User: Which surface of this bacterial target, a host attachment protein from Bacteroidota, does my 116-residue nanobody cover?

Target: MSKCAGIWIETKNAMLITVEKDKPASVKTIESTIETRERIQGESKKFGRFGNQYLTFEKKRRNKREEQTTLFIKTIIQELDTFDKFVIFGPSKMKHKFEKEIFLIPNLVSKLEGIYNADRLTKNQKVAWVNDYFKTIA

Starting nanobody: QVQLQESGGGLVQAGGSLRLSCAASGNVSDFYGVGWYRQAPGKEREFVAGIHDDETTQADSVKGRFTISRDNAKNTVYLQMNSLKPEDTAVYYCAAFKSRQTFVYWGQGTQVTVSS

The two are predicted to dock like this:
């Protein structure tokens, strides 16, 4: 039985929309722990205002955000093992980061149908988008 | 439509070198990523090395031995394989990600055989 997924991805969440023949689409929401705001710890005067300590905090904050982004995407990837095909859509540049992780996994590379920009869709519109997509290729 | 053609495979002694080429029929500047993958008999296809968004990545098993590069003027991506081992024996495939409405294109593969 062919089982397909549409993945709407934003910075902090994703919707996994499952489509199977003769079944209503199902929706699963996956939330992220990505921090978008963070206090600068140990803003110290040891190296002055632009010393190594401040640059270290900025680098540490960037590294943590990237790690959380990777974990978020890997959580979604764990859901993809059972699907025959999938498509990624949404407004965020997260789509590129998703593609980069898929790039390392040949089995999933073969299942990726495409990545599309889409914005300002309701839940029902996202479901319709996915249904229409797989109707035209199935 | 993009078509990919691998070349440069063959039979080589352990410790030898080969250079694989992946020629594209489309404009290489449109590719967001290009990767080399391999499949040994009875095994699943695995990632070898790639360029994605101008970053290079190699699998741990080939780090230090394989180098990927791109020549935009020739519309070609290369995989330089040095210090080849018998376990590198596989069919090598290239795949490309086009930047807009990403499509994955696969080549037909080229055989690499490393004898002991």
């Amino acid at each position: 039985m062919s089982k397909c997924a549409g993945i709407w991805i934003e910075t902090k969440n994703a919707m996994l929309i499952t489509v199977e023949k003769d079944k209503p689409a199902s929706v699963k929401t996956i939330e992220s722990t990505i921090e978008t705001r963070e206090r600068i710890q140990g803003e110290s005067k040891k190296f002055g205002r632009f010393g190594n300590q401040y640059l270290t905090f900025e680098k540490k904050r960037r590294n943590k955000r990237e790690e959380q982004t990777t974990l978020f995407i890997k959580t979604i990837i764990q859901e993809l093992d059972t699907f025959d095909k999938f498509v990624i859509f949404g407004p965020s540049k997260m789509k590129h980061k998703f593609e980069k992780e898929i790039f390392l996994i040949p089995n999933l590379v073969s299942k990726l149908e495409g990545i599309y920009n889409a914005d300002r869709l309701t839940k029902n519109q996202k479901v319709a988008w996915v249904n229409d997509y797989f109707k035209t290729i199935a | 439509q993009v078509q990919l053609q691998e070349s440069g495979g063959g039979l080589v002694q352990a410790g030898g070198s080969l250079r694989l080429s992946c020629a594209a029929s489309g404009n290489v500047s449109d590719f967001y990523g290009v990767g080399w993958y391999r499949q040994a008999p009875g095994k699943e296809r695995e990632f070898v090395a790639g360029i994605h968004d101008d970053e290079t990545t190699q699998a741990d098993s080939v780090k230090g031995r394989f180098t990927i590069s791109r020549d935009n003027a020739k519309n070609t991506v290369y995989l330089q394989m040095n210090s080849l081992k018998p376990e590198d024996t596989a069919v090598y495939y290239c795949a490309a990600f086009k930047s807009r409405q990403t499509f994955v294109y696969w080549g037909q593969g080229t055989q690499v055989t490393v004898s002991s």

Model: It covers a largely helical patch, numbering each chain sequentially. The target's exposed Phe103 meets the binder's Phe47, His52 and Phe97, and its backbone hydrogen-bonds to binder Tyr37. Nearby, binder Tyr32 rests on target Glu99, and binder Glu55 forms a salt bridge with target Lys100. Framework residues cover target Leu104 and Pro106, while CDR3 reaches target Val109, Ile115 and Tyr116. All structures and binding outcomes here are computed, not measured.

User: With the starting nanobody as the reference, what does G35M+F97N do?

Model: The variant is less likely to bind, by the model, and has no reliable pose. In CDR3, Phe97 covers target Glu99, Phe103 and Val109, a mostly greasy surface that probably suits asparagine poorly. Methionine may also crowd the spot where CDR1's Gly35 grazes target Phe103.

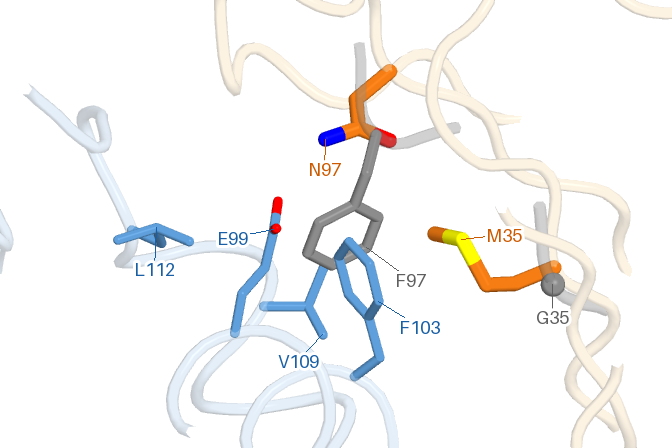
F97N and G35M near target Glu99, Phe103, Val109 and Leu112, with old side chains gray, new ones orange and target residues blue. Dashes in these pictures mark polar contacts in a single prediction; only those that persist from model to model count as bonds in the text.

User: What about F97L+T102P+V104A, all in CDR3?

Model: This is predicted to be highly beneficial, and it becomes the reference. Leu97 keeps only target Phe103, Pro102 gives up threonine's contact with target Ile115, and Ala104 just brushes target Val109. Meanwhile, the binder's own Phe103 gains target Glu99 and Leu112, and His52 also settles against that glutamate. Smaller side chains and a rigid proline may seat the loop better, though no single mutation can be credited.

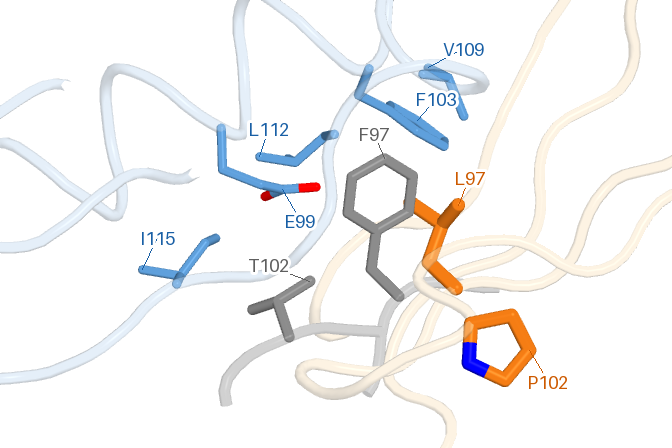
F97L and T102P with target Glu99, Phe103, Val109, Leu112 and Ile115.

User: And L97Y+R100L+F103L?

Model: Expect a much weaker binder, with no dependable pose. In the reference, Leu97 sits on target Phe103, Arg100 skims target Glu113, and binder Phe103 lies against target Glu99, Leu112 and Ile115. Tyrosine may fit poorly at 97, and losing a positive charge near a glutamate could add to the cost.

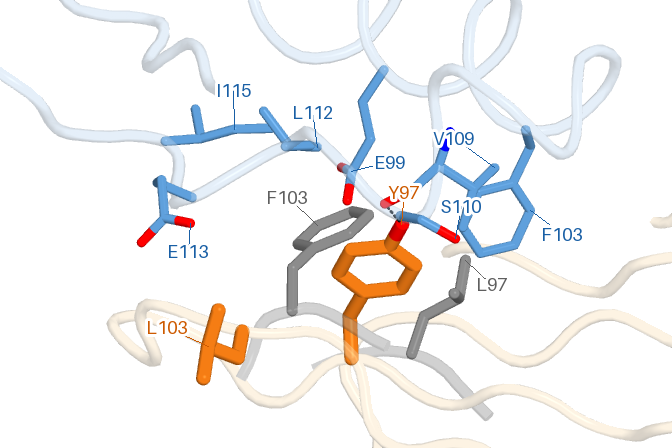
L97Y and F103L near target Glu99, Phe103, Val109, Leu112 and Ile115.

User: How does H52Y+F103G fare?

Model: The pair is predicted to be deleterious. In CDR2, Tyr52 retains histidine's packing on target Glu99, Lys100 and Phe103, but trades a hydrogen bond to Glu99 for one to the target's His96 backbone. Gly103 only grazes target Leu112 and Glu113, so the lost ring's packing seems to go unreplaced in this variant.

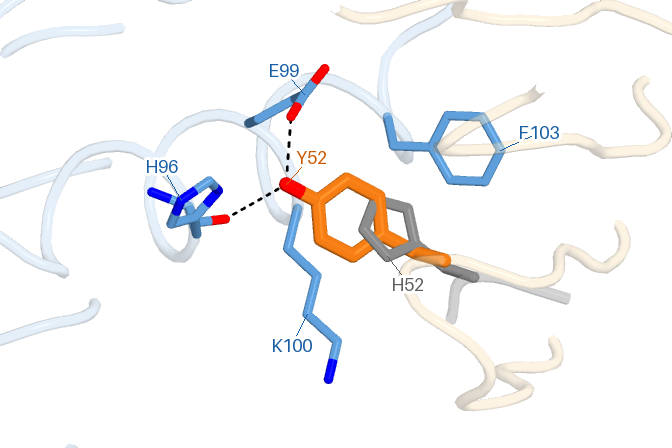
H52Y with target His96, Glu99, Lys100 and Phe103.

User: What happens with V34P+G50Y+R100F?

Model: By the model, it is far less likely to bind, and no credible pose emerges. Val34 and CDR2's Gly50 both lie at the edge of target Phe103. Proline could distort the binder's strand, tyrosine could crowd the target's ring, and phenylalanine removes the charge beside target Glu113.

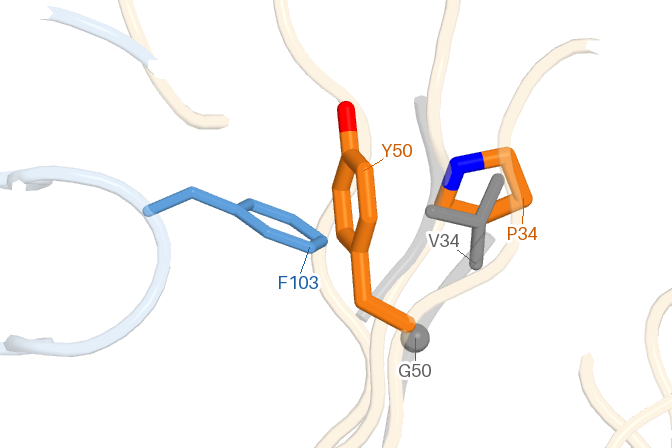
G50Y and V34P near target Phe103, with the variant laid onto the earlier design's pose.

User: Next is H52Y+T57L.

Model: The predicted effect is neutral, so the reference stays. Tyr52 reproduces histidine's contacts, including the hydrogen bond to target Glu99. Where Thr57 merely brushes target Leu104, leucine packs against it and against target Lys100 and Phe103. However, binder Phe103 leaves target Glu99 and Leu112, perhaps cancelling that gain.

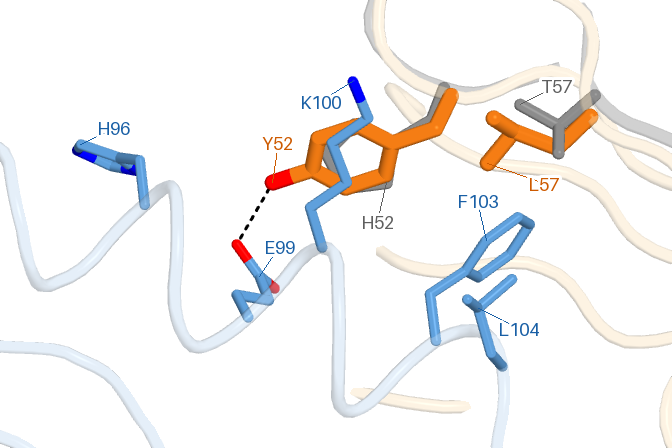
H52Y and T57L with target His96, Glu99, Lys100, Phe103 and Leu104.

User: What does G35N+G50F+L97G give?

Model: It is expected to be a far weaker binder, and cannot be placed with confidence. All these positions border target Phe103. The mutations add bulk where glycines leave room and strip away the leucine that touches the ring, plausibly spoiling its niche from both directions.

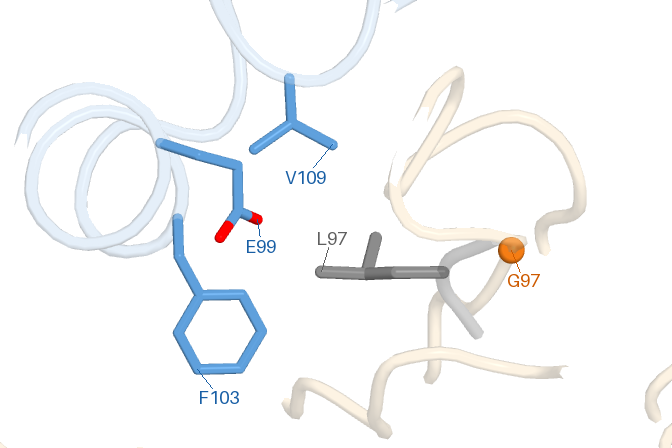
L97G near target Glu99, Phe103 and Val109, with the variant laid onto the earlier design's pose.

User: And the neighbouring mutations H52Y+D53Y?

Model: The design is about as likely to bind as the reference, by the model. Tyr52 hydrogen-bonds to both target Glu99 and the target's His96 backbone, while Tyr53 loses aspartate's hydrogen bond to His96. Binder Phe103 shifts from target Glu99 and Leu112 to Tyr116. The exchanges appear to balance.

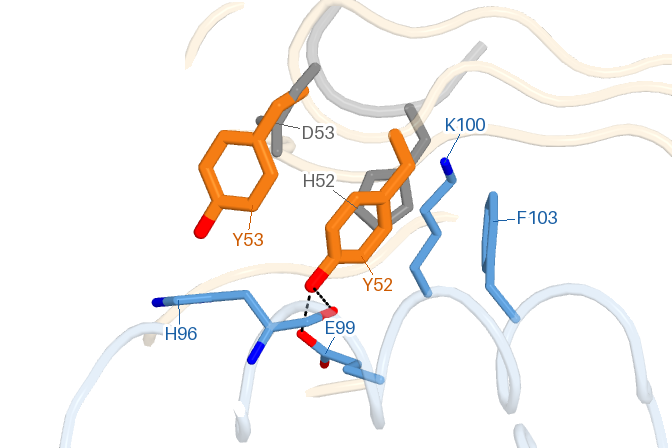
H52Y and D53Y with target His96, Glu99, Lys100 and Phe103.

User: How about G35E+G50D+Q101N?

Model: These mutations are predicted to be deleterious, and the nanobody docks differently. Glu35 hydrogen-bonds to target Asn124 and Gln125, with Asp50 near Asn124. In CDR3, Gln101's hydrogen bond to target Glu113 disappears, and Asn101 only skims target Trp129. Burying acids beside target Phe103 would be costly, which may explain the move.

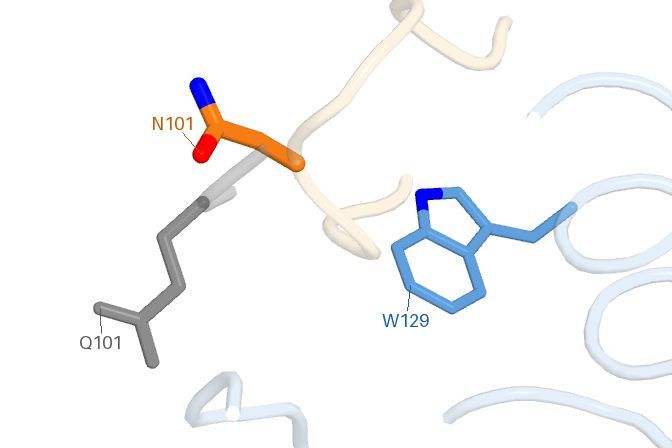
Q101N near target Trp129, with the old binder laid onto the new pose.

User: What comes of V34I+D53Y?

Model: A weaker binder is expected. Ile34, like valine, hardly reaches target Phe103. Tyr53 replaces aspartate's hydrogen bond to target His96 with packing, and hydrogen-bonds to target Glu99, while binder Phe103 loses that glutamate. These contacts do not clearly explain the decline.

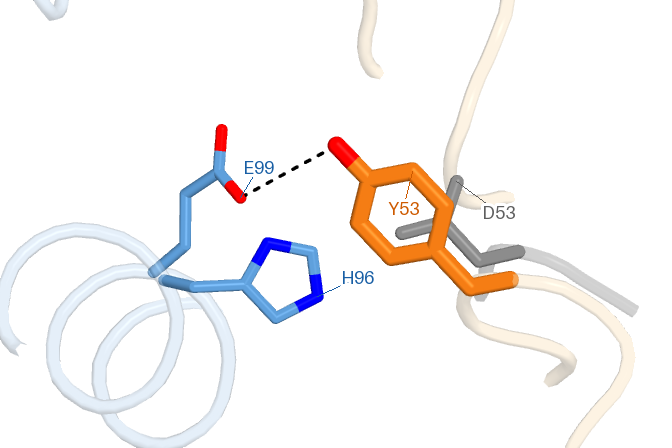
D53Y with target His96 and Glu99.

User: And G50S+F103M?

Model: The prediction is strongly deleterious. Ser50 presses on target Phe103, which glycine only grazes, bringing a polar group against a hydrophobic ring. Met103 makes just glancing contact with target Leu112 and Glu113, giving up phenylalanine's packing. Either change could be responsible.

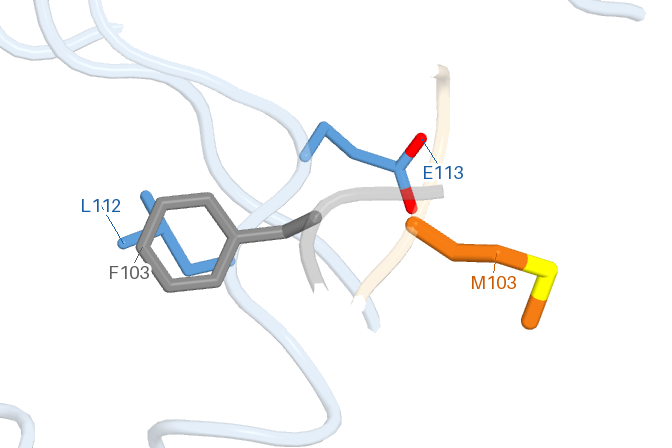
F103M near target Leu112 and Glu113, with the old binder laid onto the new pose.

User: What does Y32R+G35V do in CDR1?

Model: It leaves the nanobody much less likely to bind, by the model, with no trustworthy pose. Tyr32 both packs on and hydrogen-bonds to target Glu99. Arginine could in principle pair with that acid, but it lacks the ring, and branched Val35 may intrude on the space for target Phe103.

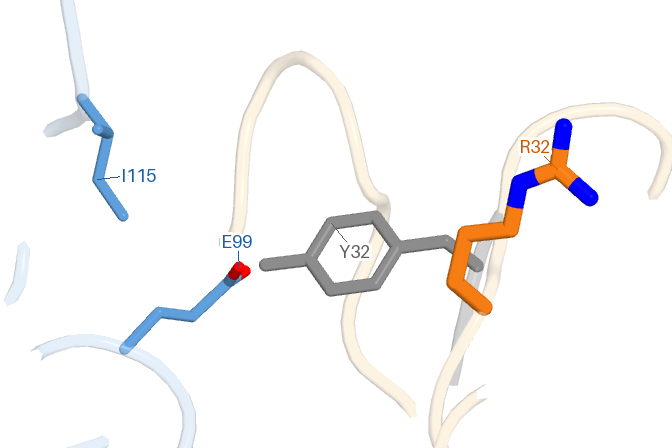
Y32R near target Glu99 and Ile115.

User: What about G33A+H52Y+D53Y?

Model: This is expected to be a stronger binder and becomes the reference. Gly33 has no stable contact, whereas alanine's methyl rests on target Phe103. Tyr52 again bonds to target Glu99 and the His96 backbone, and Tyr53 barely reaches His96. Binder Phe47 and Tyr52 come off target Phe103, while Glu55 adds packing on target Lys100. Since H52Y+D53Y alone is predicted to be neutral, G33A makes the difference in this background, probably by filling a small gap.

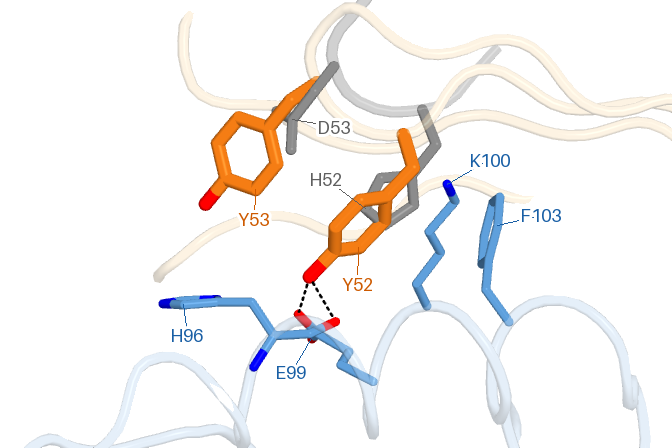
H52Y and D53Y with target His96, Glu99, Lys100 and Phe103.

User: How does G50Q+Y53F+E55D compare?

Model: It is less likely to bind, by the model. Gln50 packs on target Phe103 and Leu104, setting a polar amide against greasy residues. Phe53 loses the light touch on target His96, and the shorter Asp55 keeps the salt bridge to target Lys100 without the packing. CDR3 also loses contact with target Gly114, Tyr116 and Tyr133, suggesting a disturbed fit.

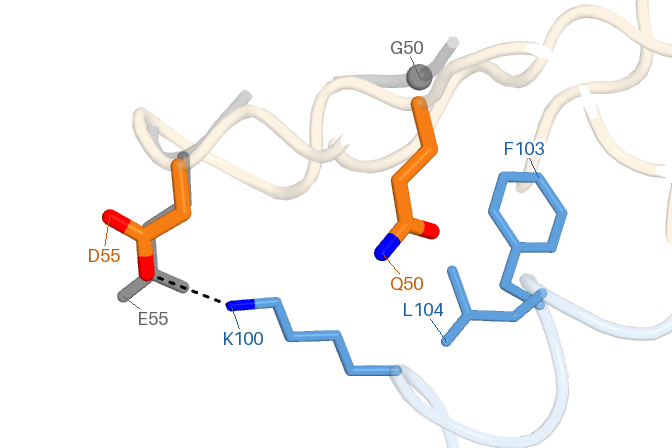
G50Q and E55D with target Lys100, Phe103 and Leu104.

User: And Y32T+L97V+F103Y?

Model: Together they are predicted to be neutral. Thr32 keeps the hydrogen bond to target Glu99, and Val97 stays on target Phe103, but neither retains its packing on the glutamate. Tyr103 may compensate: it leaves target Gly114 and Tyr116, packs on Glu99 and Leu112, and offers Glu99 a hydrogen bond. Binder Ser99 also gains a backbone bond with target Ile115.

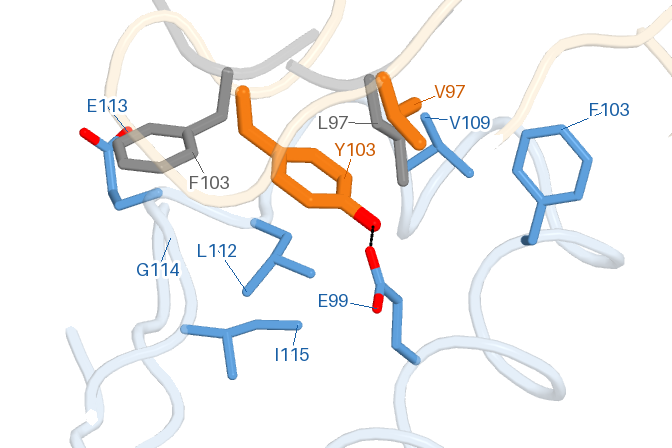
F103Y and L97V with target Glu99, Phe103, Leu112, Glu113 and Ile115.

User: What follows from Y53P+A95Q+F103T?

Model: The model expects a much weaker binder and finds no convincing pose. Proline may bend CDR2 near target His96, glutamine adds polar bulk where Ala95 skirts target Phe103, and threonine removes the ring lying along target Glu113, Gly114 and Tyr116. Their effects cannot be separated.

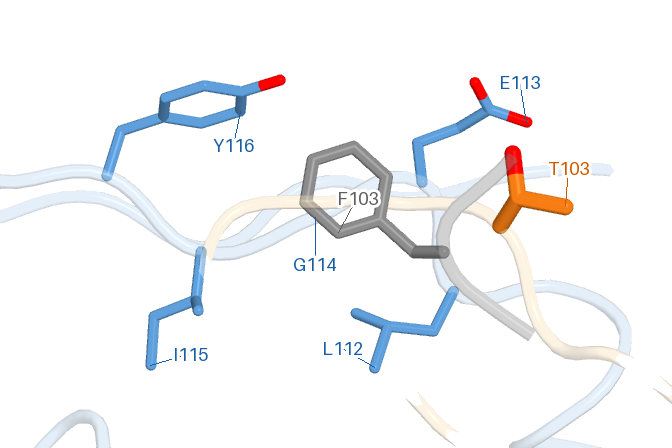
F103T near target Leu112 through Tyr116, with the variant laid onto the earlier design's pose.

User: What about I51S+L97I?

Model: This pair is predicted to be deleterious. Ile97 holds target Phe103 but exchanges target Glu99 for Val109. Position 51 scarcely touches target Phe103 before or after, so the contacts explain little. Serine might weaken the nanobody's core, where this isoleucine usually sits.

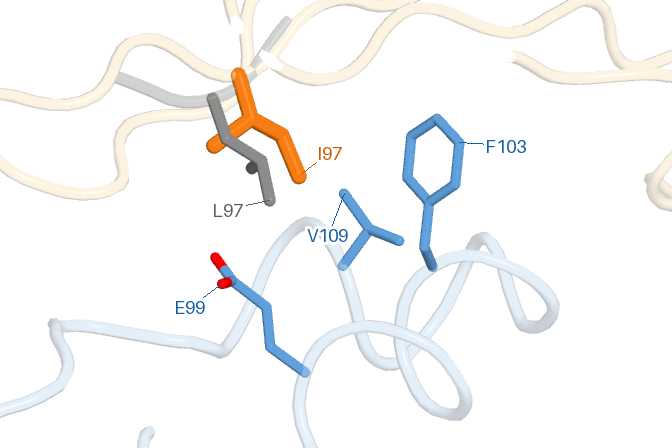
L97I with target Glu99, Phe103 and Val109.

User: And K98S+F103G?

Model: The variant is more likely to bind, by the model, and becomes the reference. Neither Lys98 nor Ser98 contacts the target steadily. Gly103 gives up the ring's packing but forms a backbone-to-backbone hydrogen bond with target Glu113. Leu97 gains target Leu112, although Gln101 loses its bond to target Tyr133. Glycine may let CDR3 approach more closely. That backbone bond is absent from the H52Y+F103G round, so any benefit probably depends on the surrounding mutations.

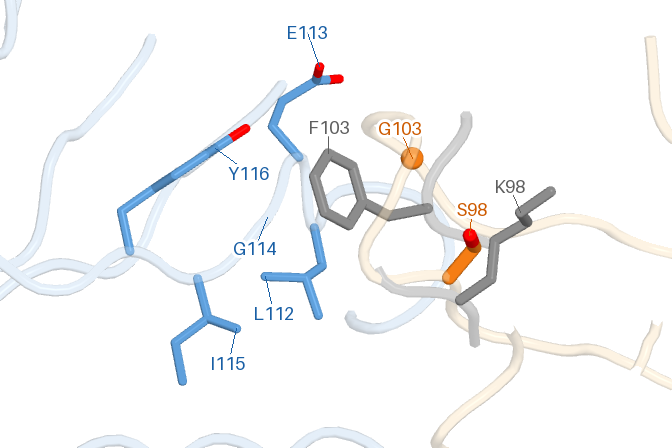
F103G and K98S with target Leu112, Glu113, Gly114, Ile115 and Tyr116.

User: Which design comes out best overall?

Model: That one, carrying G33A+H52Y+D53Y+F97L+K98S+T102P+F103G+V104A. It is expected to be a far stronger binder than the starting nanobody, and its interface is modelled with confidence.

Final nanobody: QVQLQESGGGLVQAGGSLRLSCAASGNVSDFYAVGWYRQAPGKEREFVAGIYYDETTQADSVKGRFTISRDNAKNTVYLQMNSLKPEDTAVYYCAALSSRQPGAYWGQGTQVTVSS

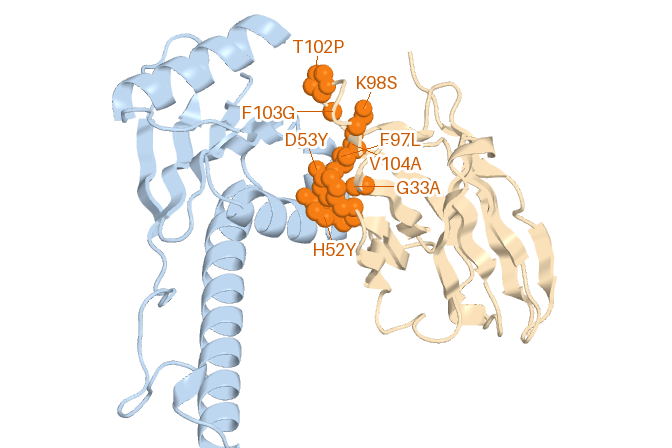
The final complex, with the target pale blue, the binder pale orange and side chains that differ from the start as orange spheres.

User: So what does this target want from a binder?

Model: The predictions favor a close, nonpolar fit around target Phe103, with a small alanine at binder position 33 and leucine at 97. At the charged edge, they favor hydrogen-bonding side chains at 32 and 52 for target Glu99, both tyrosines in the best design, and an acid at 55 for target Lys100.

Binder Tyr37, Arg45, Phe47 and Trp106 cover the target's stretch from Phe103 to Ser110, though no round varies them. In CDR3, the favored combination has Pro102, a small Ala104 against target Val109 and, in the right context, Gly103 bonding to the target's Glu113 backbone.

The predictions argue against replacing binder Gly35 or Gly50, or putting a polar residue or glycine at 97. Every such variant is modelled as less likely to bind, although each carries other mutations too. The target's Phe103 seems to need room as much as it needs contact.